Student: How can a small protein grip a helical surface where greasy side chains lie among polar ones? Covering the former sheds water favorably, but burying the latter without partners has a cost. The target is actin-related protein 2/3 complex subunit 5 from Saprolegniaceae, and the design is a 67-residue minibinder.

Target sequence: MSEEADVRARATRVQQLTMQKKFVEAVAASLENPPVNATSDNIKNANAQTVFAALQACSKADVSNVVQALTPELEDVLMKYLYRGLSIPQNNALLLEWHGHLVTKAGNGCIVRALTDRKLV

Starting design: SRLLKYILMILMPDMSEENIEKLAKLFKKHGITGDDLYRAVMDSAKDEEQRKEILEAEKEYEEEENQ

Predicted complex (target, then binder):
Amino acid sequence: MSEEADVRARATRVQQLTMQKKFVEAVAASLENPPVNATSDNIKNANAQTVFAALQACSKADVSNVVQALTPELEDVLMKYLYRGLSIPQNNALLLEWHGHLVTKAGNGCIVRALTDRKLV
Amino acid sequence: SRLLKYILMILMPDMSEENIEKLAKLFKKHGITGDDLYRAVMDSAKDEEQRKEILEAEKEYEEEENQ
């Protein structure tokens, strides 16, 4: 399956989980197999939008539950998407709220890895 | 604090100054200093160009502190 097809399938799955109010599953699914090898920024942007939609669907209570359920690997992926999203002048308050919850659980190493890792989402 | 912001601007050049300020405050809340970030970036080095930019930012910061 091409990276483009994989990203589209993920978007459909995440949308379905969000509509079912399965927010932990939705956010986790959005973070799996990020298109780090894609050469097209359009493919990376498409998956980033899927991630942000899942984050936007969460209430404040959901944020804590989702962060607590993430594996360390997915914590690192989420942090990368948060920094990508903060380069856009939209949803900044939401993304900063997620950032605060994430770093409280994951620790400072997660921040450093997200800012310095060569595999870009 | 000024070093932390300089490092963040180098790492995320598209981020608004407002968001850089907010992140810098969050980093301080969690005990992340500009020195900590600087060392982590230099130890992890994405490439030599990024390393040079960070070194130049540190020199600029030190020069401003001495004025």

Tutor: All structures and binding effects here are computational predictions, with no experimental measurements behind them. Each candidate is made from the best design so far and compared with it. The starting design has no reliable placement on the target.

Student: What does K46F do in a binder loop?

Tutor: It is predicted to be tolerated, without benefit, so Lys46 stays. Neither the charged lysine nor the aromatic ring gives a trustworthy binding arrangement.

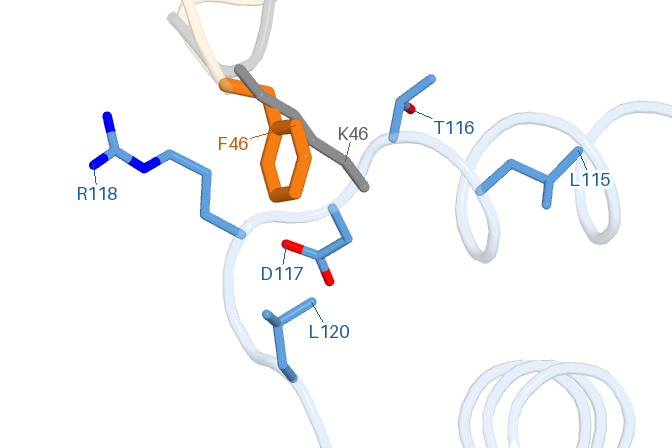
K46F, with the old side chain gray, the new one orange, and target residues including Leu115, Thr116 and Arg118 blue. The close-ups each come from a single predicted structure, whose polar contacts are dashed; the description keeps to bonds found in a majority of the models.

Student: And L8E, in helix 1?

Tutor: It ranks lower. Putting a charge in place of leucine may disturb hydrophobic packing, but neither version has dependable contacts to confirm that.

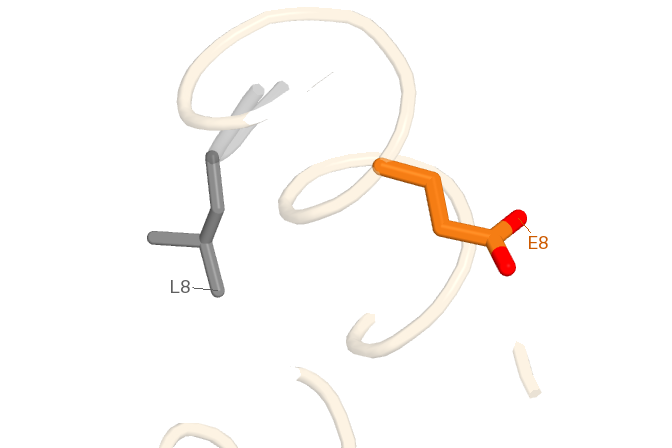
L8E, with the old binder laid onto the new pose and no target residue close enough to draw.

Student: What about I54A, in helix 4?

Tutor: The ranking is about the same, and Ile54 stays. Trimming this side chain leaves the binder's placement unresolved.

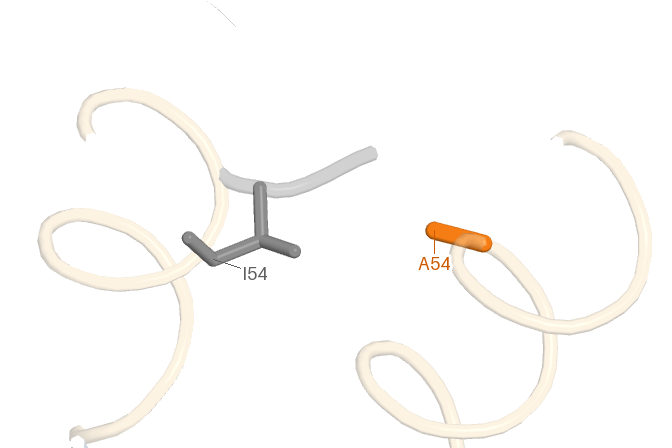
I54A, with the old binder superimposed on the new pose and no target residue within drawing range.

Student: How does N19Q fare in helix 2?

Tutor: It is expected to hurt. Glutamine carries the same amide one carbon farther out, so reach may matter, although both complexes are too uncertain to show why.

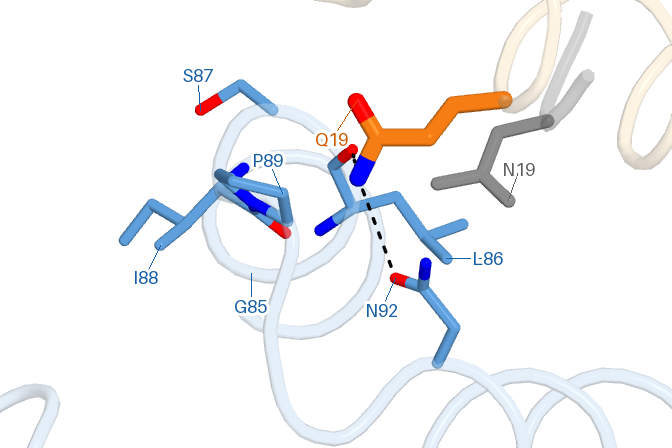
N19Q near target Leu86, Ser87 and Asn92.

Student: What comes of the loop replacement D14T?

Tutor: It is predicted to be neutral and is not kept. Removing this negative charge does not settle where the binder sits.

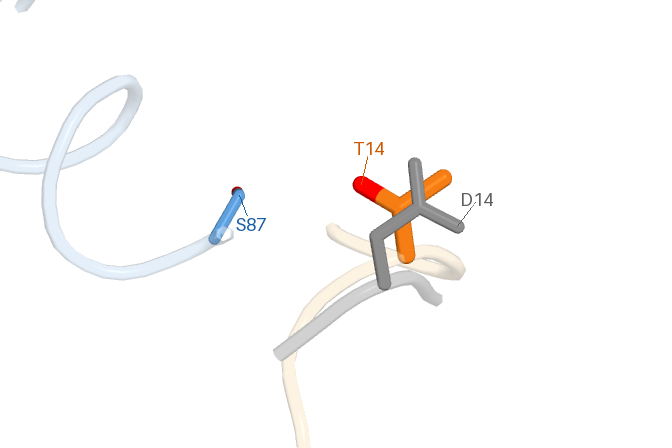
D14T beside target Ser87.

Student: And S16P, in the same loop?

Tutor: It ranks higher and is carried forward. The previously uncertain binder now has a defined placement, with Pro16 resting against target Ser87. Proline restricts the backbone, which may hold the loop in a shape that fits.

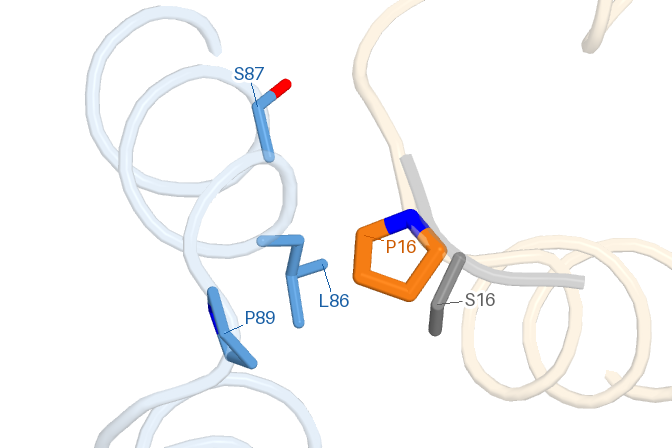
S16P with target Leu86, Ser87 and Pro89.

Student: What does M15I do next door?

Tutor: Predicted affinity increases, and Ile15 is kept. Binder Met15 touches target Tyr83, Leu86 and Ser87, while isoleucine retains Tyr83 and Leu86. Elsewhere, binder Leu23 gains target Leu96, binder Phe27 trades target Leu115 for His99, and binder His30 forms a hydrogen bond to target Thr104. The shorter, branched side chain may let helix 2 seat better.

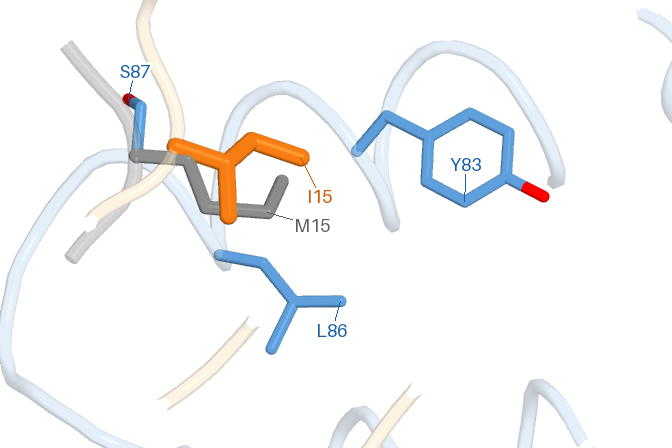
M15I with target Tyr83, Leu86 and Ser87.

Student: How about L3F, in helix 1?

Tutor: This candidate ranks lower. Neither side chain keeps consistent contact with the target, yet binder His30 exchanges its hydrogen bond to target Thr104 for simple packing, and binder Ile15 picks up target Ser87. The larger ring may act indirectly, by shifting the binder's helices.

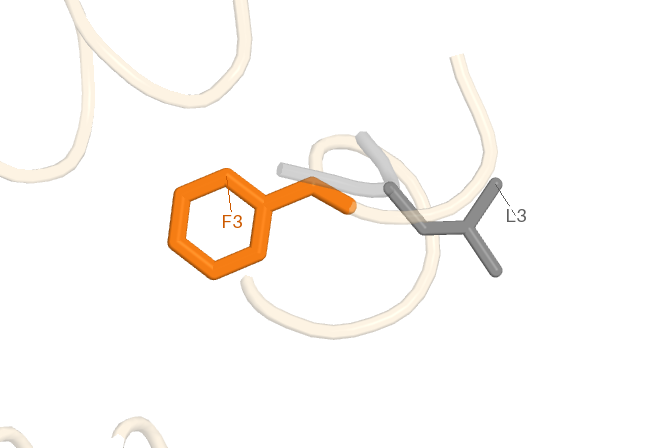
L3F, with no target residue near enough to show.

Student: And L11V, farther along that helix?

Tutor: It is predicted to be damaging. Both residues lie against target Leu115, and binder Ile15 again gains target Ser87. Valine is shorter and less suited to helices, so it may make the same contact less well.

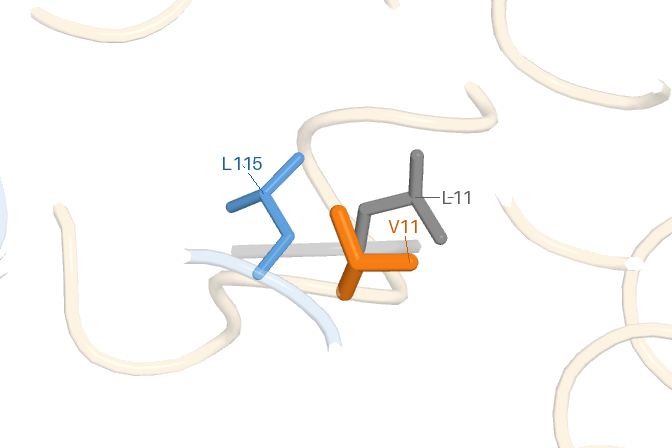
L11V beside target Leu115.

Student: What happens with S44Q, in helix 3?

Tutor: Predicted affinity decreases sharply. Serine only grazes target Val112 and Thr116, whereas glutamine presses on Val112, and binder Ile15 adds target Ser87. These contacts do not explain so large a loss.

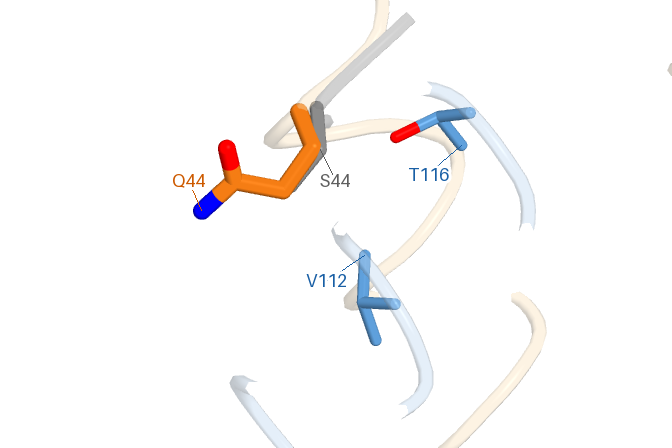
S44Q with target Val112 and Thr116.

Student: What does K46T do?

Tutor: It is predicted to be tolerated, though it is not adopted. Binder Lys46 now lies along target Thr116 and Arg118, while threonine makes no lasting contact. That suggests the lysine's packing contributes little.

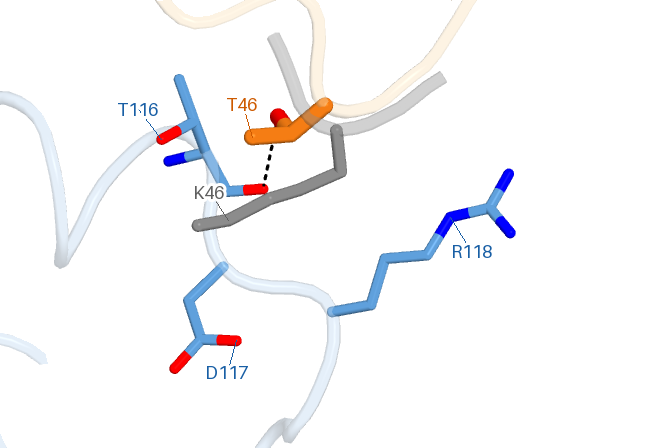
K46T with target Thr116, Asp117 and Arg118.

Student: And its loop neighbor, A45T?

Tutor: That replacement is expected to hurt. Both residues merely brush target Thr116, while binder Ile15 and His30 add packing against target Ser87 and Thr104, respectively. A branched side chain may suit this loop poorly, but the contacts give no clear cause.

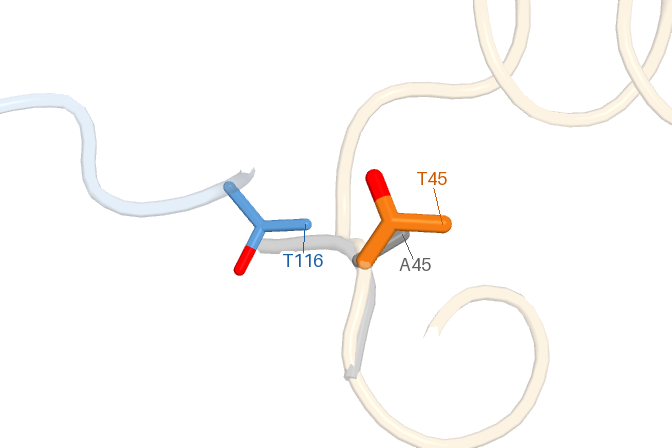
A45T beside target Thr116.

Student: How does L26K fare in helix 2?

Tutor: It ranks lower. Leucine lightly touches target Leu96 and His99, while lysine leans on Leu96. Bringing a charged group toward that greasy side chain may cost more than the contact returns.

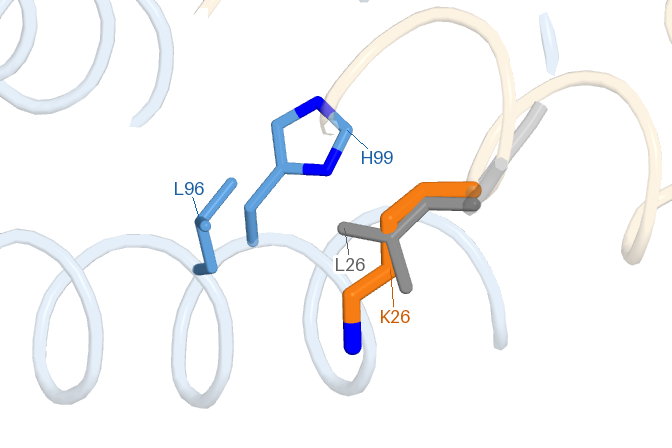
L26K with target Leu96 and His99.

Student: What about F27Y, right beside it?

Tutor: It is predicted to be advantageous and joins the best design so far. Tyrosine preserves phenylalanine's packing against target His99 and Ile111 and adds hydrogen bonds to target Tyr83 and His99. Binder Ile32 and Val41 lose touch with target Asn108 and Thr116, respectively, but giving those polar rings a hydroxyl partner plausibly outweighs that.

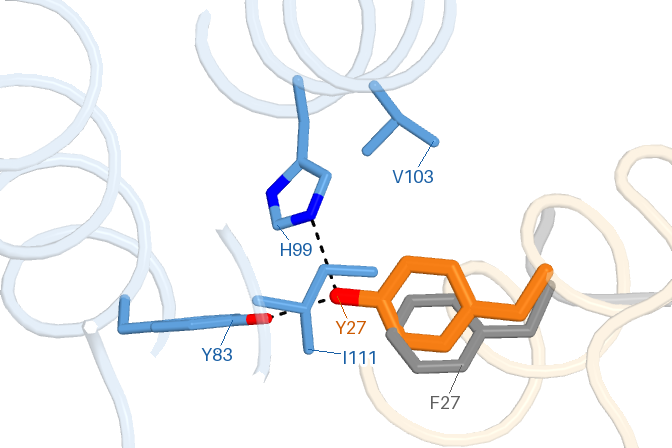
F27Y among target Tyr83, His99, Val103 and Ile111.

Student: What does S44E do?

Tutor: Predicted affinity increases, so Glu44 is carried forward. Serine's glancing contacts give way to packing on target Val112. Binder Leu8 and Leu37 also reach target Leu115, and binder Leu23 reaches target Tyr83. Glutamine meets Val112 too and ranks far lower, so that contact alone cannot be the reason. The charge may matter, or the presence of binder Tyr27, which the glutamine candidate lacks.

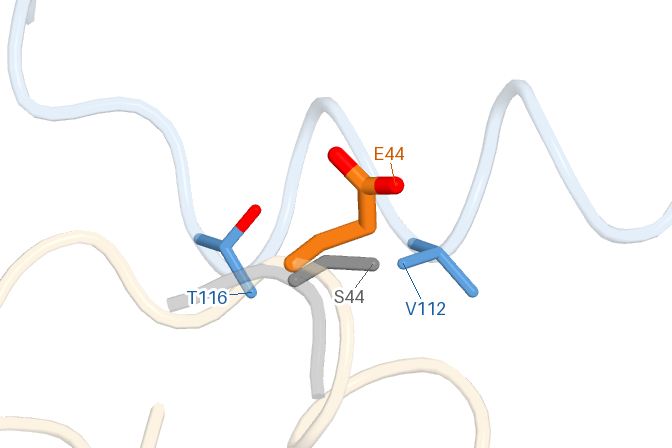
S44E with target Val112 and Thr116.

Student: And H30R, in helix 2?

Tutor: It is predicted to be severely damaging. Histidine nestles against target Val103 and Thr104 and hydrogen-bonds to the latter. Arginine keeps that bond and the Val103 contact, adding packing and a backbone hydrogen bond at target Gly100, while binder Ile32 regains target Asn108. However, binder Leu8 and Leu37 come away from target Leu115, and binder Leu26 from target His99. The long, charged side chain may buy local contacts at the expense of the wider fit.

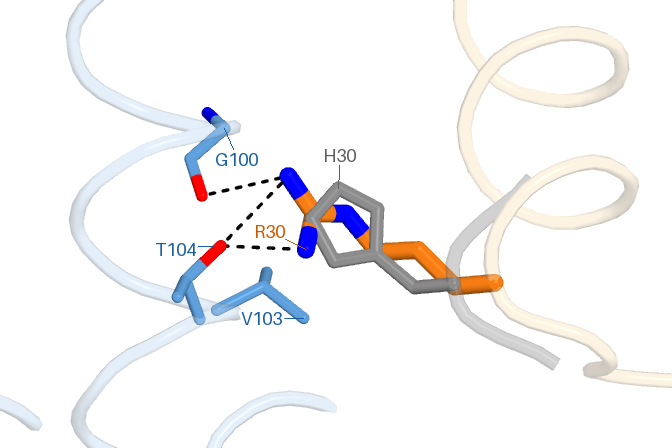
H30R with target Gly100, Val103 and Thr104.

Student: What about M12I, in the loop after helix 1?

Tutor: It ranks lower. Either residue touches target Tyr83 and Leu115. The backbone of binder Pro13 gains a hydrogen bond to target Ser87, and binder Ile32 meets target Asn108, but binder Leu8 loses target Leu115, and binder Ile15 loses target Tyr83 and Leu86. Branching here may reshape the loop and dislodge its hydrophobic neighbors.

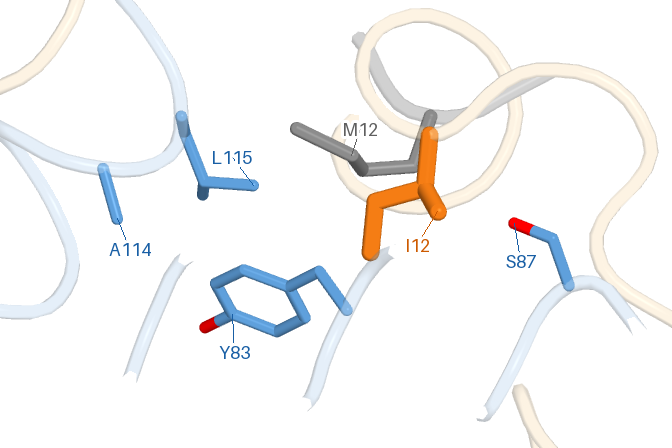
M12I with target Tyr83, Ser87, Ala114 and Leu115.

Student: Which design is best overall?

Tutor: The one combining S16P, M15I, F27Y and S44E. It ranks far higher than the start and has a confidently predicted interface.

Final design: SRLLKYILMILMPDIPEENIEKLAKLYKKHGITGDDLYRAVMDEAKDEEQRKEILEAEKEYEEEENQ

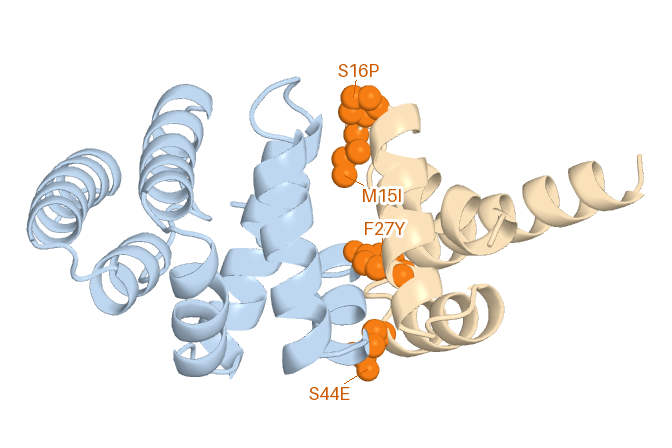
The whole final complex, with the target pale blue, the binder pale orange and side chains that differ from the start as orange spheres.

Student: So what does this target want from a binder?

Tutor: The predictions favor broad hydrophobic packing with well-placed polar partners. Binder Leu8, Leu11, Met12 and Leu37 gather around target Leu115. Binder Ile15 and Leu23 cover target Tyr83 and Leu86, with a rigid Pro16 against target Ser87. Binder Ala40, Val41 and Glu44 meet target Val112.

For the polar groups, the models favor Tyr27 on the binder, an aromatic ring whose hydroxyl can pair with target Tyr83 and His99, and a compact His30 bonded to target Thr104. At the edges, binder Asn19 and Gln50 bond to the target backbone at Leu86 and Thr116, respectively, and binder Asp47 forms a salt bridge with target Arg118, although no candidate tests positions 47 or 50.

On the binder, the predictions argue against glutamate at 8, lysine at 26, phenylalanine at 3, glutamine at 19, and the side chains branched near the backbone tried at 11, 12 and 45. They disfavor glutamine at 44 and arginine at 30 most strongly. Above all, they favor side chains that fit locally while leaving the surrounding hydrophobic packing intact.